Student: This site on a DUF1934 domain-containing protein from Ligilactobacillus mixes aromatic and sulfur-containing side chains with charged ones, mostly on strands. How can a 76-residue minibinder cover the greasy parts while accommodating the charges?

Target: MNKIALLEDDKTVKLSIPRGYYVFAEMSTMADFNVKMILCDAQSQKVSFEGERQSKDALPPIRGFYQCDYDETELHIHIEDGIDLDLRVDSTDLYDQNEELAVRTVTAVGRDLADDKYNDFMLHLTIMRCNDL

Starting binder: SFVDILENMLYEMENEDYFSRQSAIKFLDFMIERFPKQIEKLKKEEPSEDNEKKIKRAKKLIERAKKELEKVLASQ

Modelled complex:
Amino acid sequence: MNKIALLEDDKTVKLSIPRGYYVFAEMSTMADFNVKMILCDAQSQKVSFEGERQSKDALPPIRGFYQCDYDETELHIHIEDGIDLDLRVDSTDLYDQNEELAVRTVTAVGRDLADDKYNDFMLHLTIMRCNDL
Amino acid sequence: SFVDILENMLYEMENEDYFSRQSAIKFLDFMIERFPKQIEKLKKEEPSEDNEKKIKRAKKLIERAKKELEKVLASQ
Repeated sequence: MNKIALLEDDKTVKLSIPRGYYVFAEMSTMADFNVKMILCDAQSQKVSFEGERQSKDALPPIRGFYQCDYDETELHIHIEDGIDLDLRVDSTDLYDQNEELAVRTVTAVGRDLADDKYNDFMLHLTIMRCNDL
Repeated sequence: SFVDILENMLYEMENEDYFSRQSAIKFLDFMIERFPKQIEKLKKEEPSEDNEKKIKRAKKLIERAKKELEKVLASQ
């Protein structure tokens, strides 16, 4: 089956979020540079989530909520040039008894490889259908 | 569960303000519109202790969401 998350470059990730599913976004940063993250429709570039923060303090996540109504999602990560970034993206799927996707999680974690800075950021997505509450 | 996630997001919204106004309104509107439909669906099923518990929980979440929406709209 097709890969759920695919890195295209250091700062753009293609994500498969099924139409009609709800997305709960949590963006966390602990970085001395500005981090901006956008989830958008790959085709139209219409924005569904945007978060932006520059803080070394441990702050609560920037949160978002939307229902996805397009087939292919892009995550764009905007940071300044010159950061030696290690970006990792992973996902998990949980299926119901009818083998339909119940929950998909996506975690994107960025770490500045400069050892003495301890800069990082994260986006965690919980993707769920709402068949029964 | 989905309801657990919704309840946690509502709790965070009630106690923290790291949502955009637009995201908060979308989320609260969803809760206020969707949970009454779920309550009606549960009422059409055979009565059970589990269904009664789900209905009670949903009613409480609707009221909490309405209260929070009033606060968000007033904060302009």

Tutor: Initially, the binder's first helix lies against target Phe24 and Met128, a loop meets target Arg63, and the second helix covers target Phe65 and Leu133. All structures and binding effects here are computed, not measured.

Student: What does the first step, Met9Phe/Arg34Gln, do?

Tutor: It ranks better and becomes the running best. In the first helix, Met9 touches only target Phe24, whereas Phe9 also reaches Glu26 and Arg63. In the second, Gln34 gives up arginine's hydrogen bond to the target Cys130 backbone. The ring's wider coverage may help, but neither replacement is isolated.

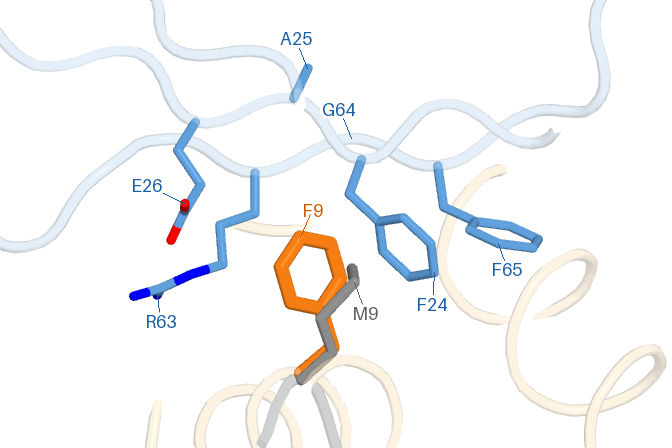
Met9Phe near target Phe24, Glu26 and Arg63, with the old side chain gray, the new one orange and target residues blue. In every panel, a dashed line is a polar contact in that particular model; the text counts only contacts that most of the models share.

Student: And Phe9Met/Glu12His?

Tutor: The pair is predicted to be neutral, and the running best stands. Met9 retreats to target Phe24 alone, while His12 touches target Arg63 without glutamate's salt bridge. Either both changes matter little or they offset each other.

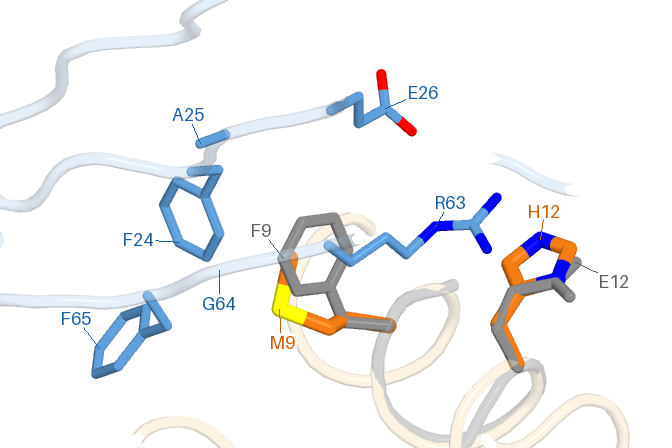
Phe9Met/Glu12His with target Phe24, Glu26 and Arg63.

Student: How about Phe9Val/Glu16Leu?

Tutor: That ranks far lower and is dropped. No reliable binding arrangement emerges, so new contacts cannot be read. Binder loop residue Glu16 has no lasting target contact to lose, which suggests that short, branched valine covers target Phe24 poorly.

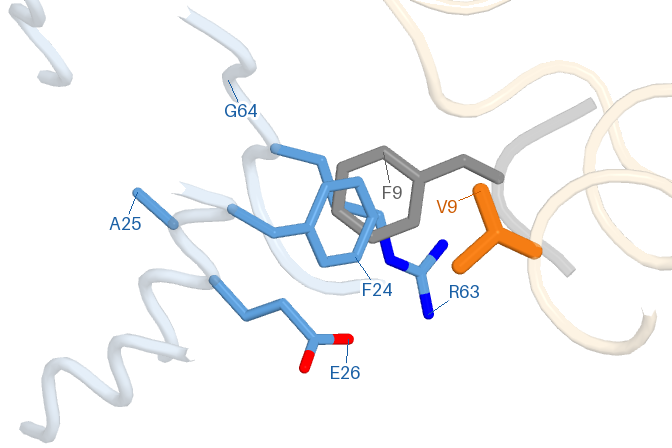
Phe9Val beside target Phe24, Glu26 and Arg63.

Student: What about Phe30Leu/Lys41Ile, in the second helix?

Tutor: It ranks far worse and is discarded, with the binder's placement uncertain. In the running best, Phe30 rests against target Tyr22, Phe65 and Cys130, while Lys41 makes no persistent contact. Losing a ring among those aromatics is the likelier cause.

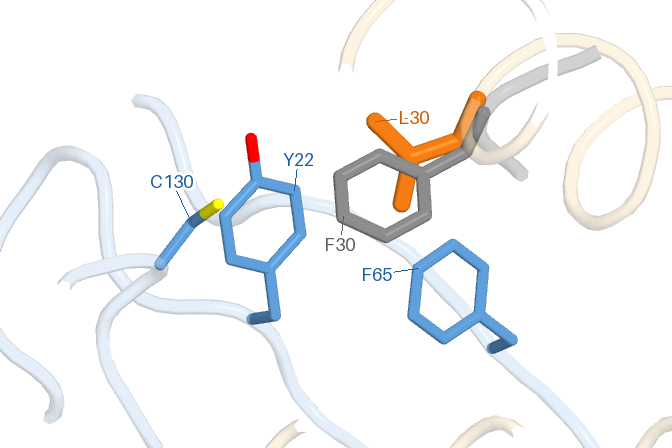
Phe30Leu among target Tyr22, Phe65 and Cys130.

Student: Next comes Ser1Val/Phe27Trp.

Tutor: This is predicted to be strongly deleterious and is not kept. Ser1 only grazes target Met128, while Phe27 lies against target Phe65. Tryptophan may be too bulky there, though the modelled complex is too uncertain to show it.

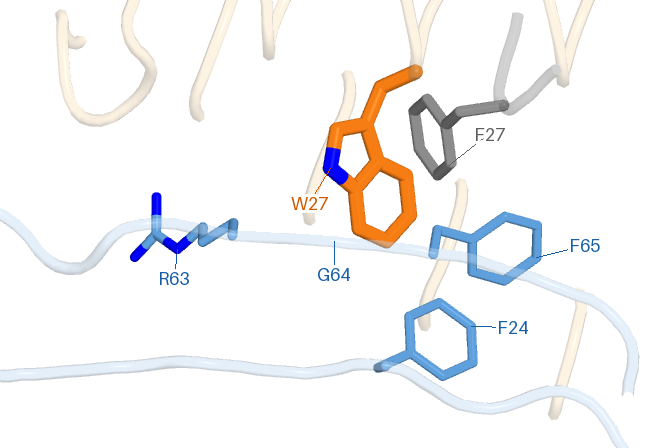
Phe27Trp near target Phe24 and Phe65.

Student: And Glu12Gln/Lys26Val?

Tutor: The ranking hardly moves, so the running best stays. Gln12 touches target Arg63 without a salt bridge, and binder position 26 skims target Phe65 with either side chain. That salt bridge looks dispensable.

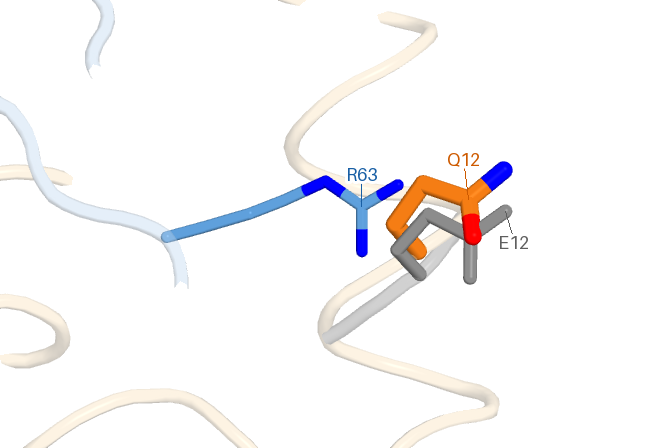
Glu12Gln beside target Arg63.

Student: What does Ile5Arg do alone?

Tutor: It ranks higher and is carried forward. Arg5 keeps isoleucine's contacts with target Phe24 and Met128, adding a salt bridge to target Glu26 and a hydrogen bond to Thr126. Binder Leu6 also gains target Phe65. Arginine seems suited to this boundary: its hydrocarbon stem covers greasy surface while its charged tip reaches polar partners.

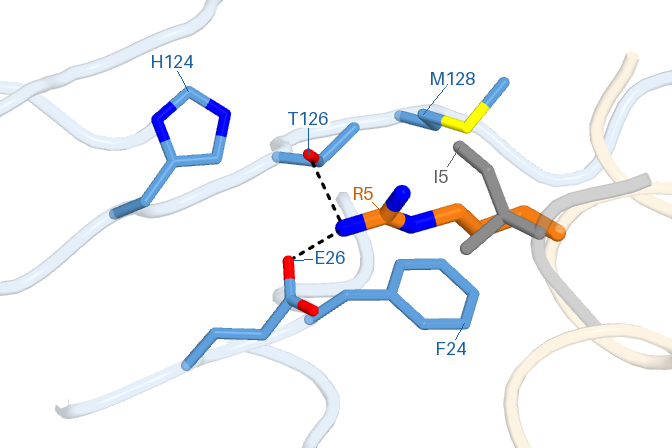
Ile5Arg with target Phe24, Glu26, Thr126 and Met128.

Student: What happens with Phe9Ala/Tyr18Ala?

Tutor: The design ranks far lower and is set aside. Ala9 retains only target Phe24. In the binder's loop, Ala18 keeps the backbone hydrogen bond to target Arg63 but loses tyrosine's contact with Pro60. Binder Glu12 also ends up near the like-charged target Glu26. Removing either ring could contribute.

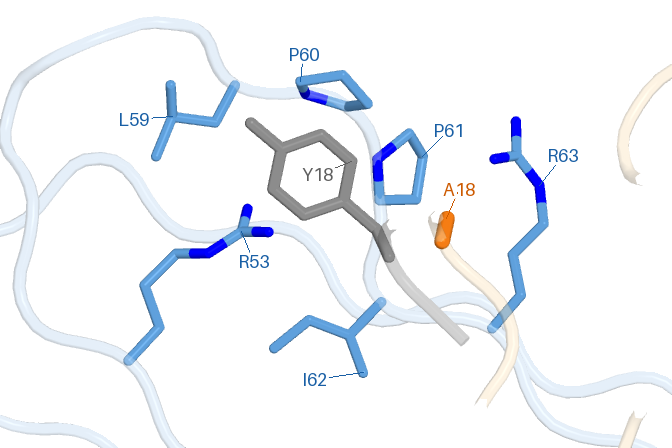
Tyr18Ala near target Pro60, Ile62 and Arg63.

Student: And Lys26Ala/Phe27Tyr?

Tutor: Predicted to be severely deleterious, it leaves the running best unchanged and yields no trustworthy placement. Lys26 has only glancing contact with target Phe65 to lose, so I suspect Tyr27, whose hydroxyl may lack room or a hydrogen-bonding partner.

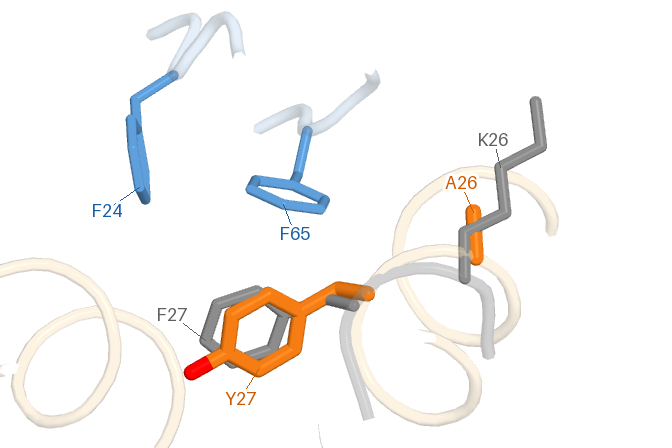
Phe27Tyr/Lys26Ala near target Phe24 and Phe65.

Student: How does Phe2Val/Glu12Gln fare?

Tutor: It ranks much worse and is dropped. Phe2 spans target Tyr22, Phe24, Met128, Cys130 and Leu133, but Val2 holds only Met128 and Cys130. Gln12 again loses the salt bridge to target Arg63. Since that was tolerated earlier, valine's short reach is the probable cause.

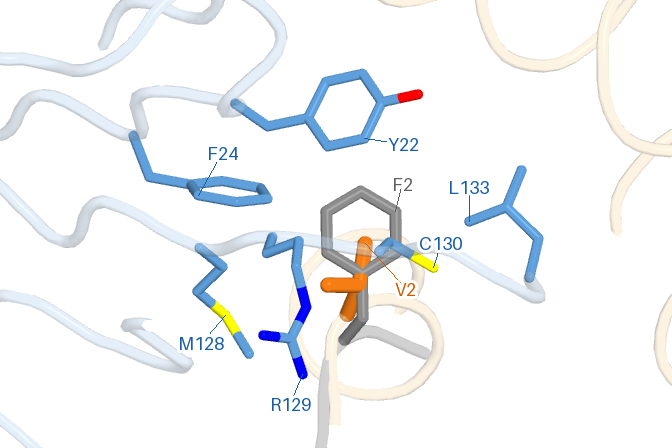
Phe2Val amid target Tyr22, Phe24, Met128, Cys130 and Leu133.

Student: What of Phe9Met/Phe30Val?

Tutor: This ranks far below the running best, which stays. The binder's position becomes unclear. Met9 has been tolerated before, so suspicion falls on losing Phe30's contacts with target Tyr22 and Phe65, as with leucine.

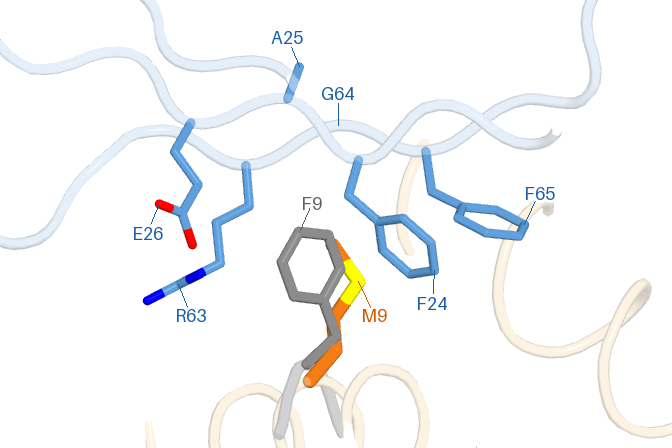
Phe9Met near target Phe24, Glu26 and Arg63.

Student: And Glu12His/Lys26Phe?

Tutor: The pair is predicted to be beneficial and is kept. His12 touches target Arg63 without the salt bridge. Where Lys26 merely brushes target Phe65, Phe26 settles against both Phe65 and Tyr66, and binder Ser23 gains a hydrogen bond to the Phe65 backbone. Added aromatic contact is a plausible reason, although histidine may share the credit.

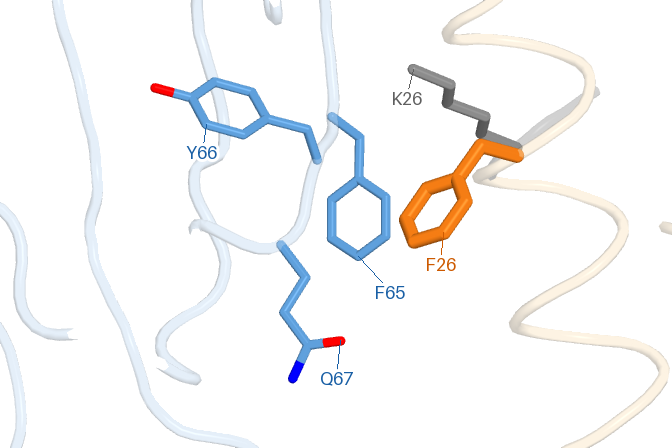
Lys26Phe against target Phe65, Tyr66 and Gln67.

Student: What follows from Phe19Ile/Gln38Arg?

Tutor: It ranks higher, becoming the running best. Ile19 preserves the loop's contact with target Arg63. Arg38 still lies against target Leu133, but its hydrogen bond shifts from that residue's backbone to Asp132's. Binder Phe9 gains target Gly64 and Phe65 while other contacts lapse, so no clear explanation emerges.

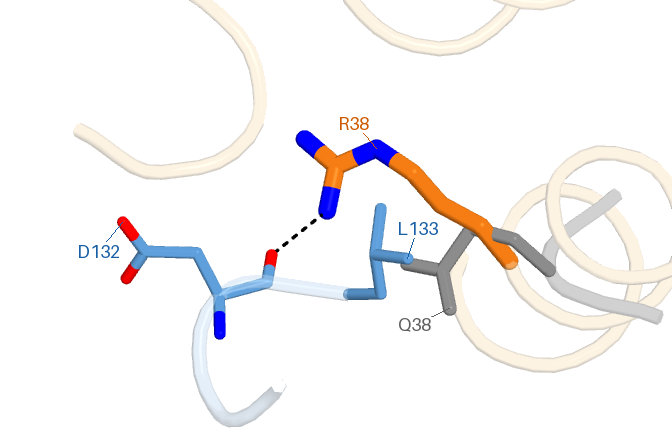
Gln38Arg beside target Asp132 and Leu133.

Student: And Phe2Met/Phe27Met?

Tutor: These replacements rank better and are both retained. Met2 keeps most of phenylalanine's partners, exchanging target Cys130 for Phe65, and Met27 still touches target Phe65. Binder Asp17 gains contact with target Pro60 and a salt bridge to Arg63. Methionine is long and flexible, so it may fit where valine at 2 falls short and larger rings at 27 crowd.

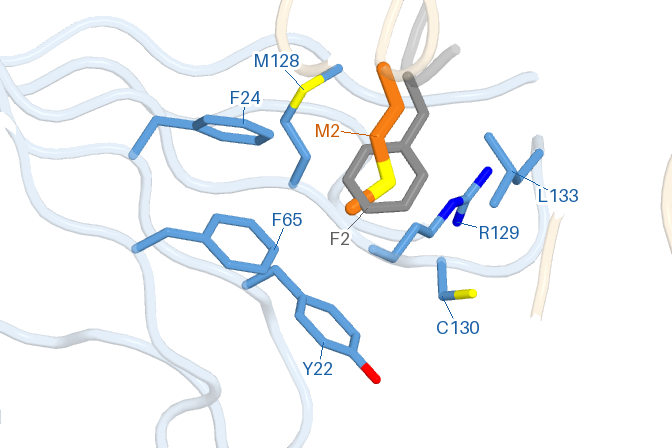
Phe2Met among target Tyr22, Phe24, Phe65, Met128 and Leu133.

Student: What does His12Glu/Phe26Lys do?

Tutor: It ranks lower, so the running best holds. Glu12 loses the hydrogen bond that His12 now makes to target Arg63. Phe26 contacts target Tyr22, Phe65, Tyr66 and Gln67, whereas Lys26 only skims Phe65 and Tyr66. This reversal supports the earlier pair without separating its members.

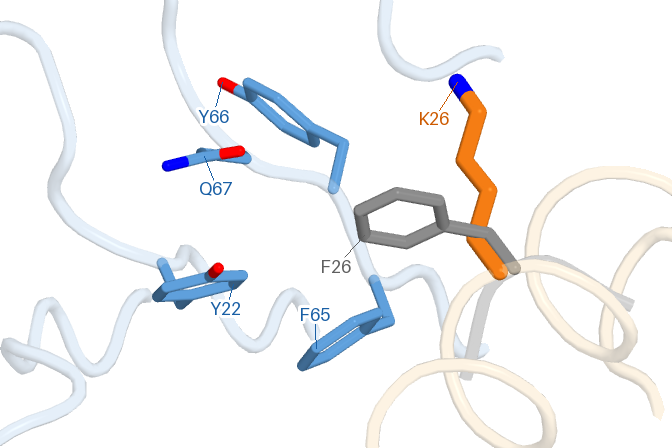
Phe26Lys near target Tyr22, Phe65, Tyr66 and Gln67.

Student: And His12Tyr/Gln34Glu?

Tutor: The combination is predicted to be deleterious and is not adopted. Tyr12 touches target Arg63 but lacks histidine's hydrogen bond. Glu34 keeps target Cys130 and loses Leu133, perhaps because a negative charge suits that greasy neighborhood poorly. Either could be responsible.

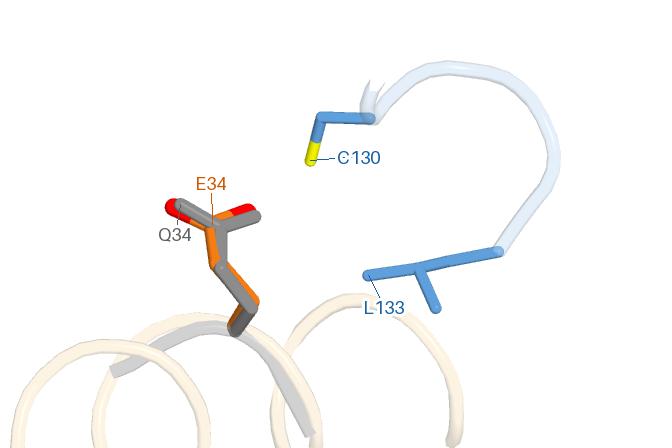
Gln34Glu beside target Cys130 and Leu133.

Student: Which design is best overall?

Tutor: The one reached with Phe2Met/Phe27Met, which also carries Ile5Arg/Met9Phe/Glu12His/Phe19Ile/Lys26Phe/Arg34Gln/Gln38Arg. It ranks far better than the start, and its interface is predicted with confidence.

Final binder: SMVDRLENFLYHMENEDYISRQSAIFMLDFMIEQFPKRIEKLKKEEPSEDNEKKIKRAKKLIERAKKELEKVLASQ

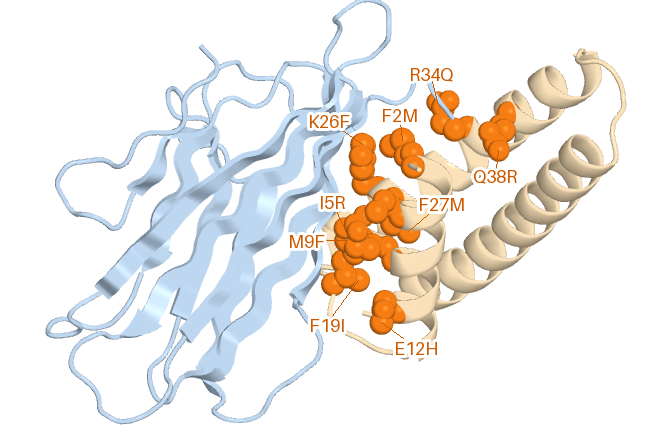
The whole final complex, with the target pale blue, the binder pale orange and side chains that differ from the start as orange spheres.

Student: So what does this target want from a binder?

Tutor: The predictions favor broad hydrophobic coverage of target Tyr22, Phe24 and Phe65. On the binder, that means long, flexible methionine at 2 and 27, phenylalanine at 26 and 30, and phenylalanine, or possibly methionine, at 9.

Around that core, they favor binder Arg5 reaching target Glu26 and Thr126, the only replacement tested alone. Binder His12, Asp17 and the Tyr18 backbone supply polar partners for target Arg63, while binder Gln34, Phe35 and Arg38 cover target Leu133.

They disfavor small side chains at binder positions 2 and 9, leucine or valine at 30, tryptophan or tyrosine at 27, and possibly tyrosine at 12 or glutamate at 34. All these cautions are inferred from paired replacements.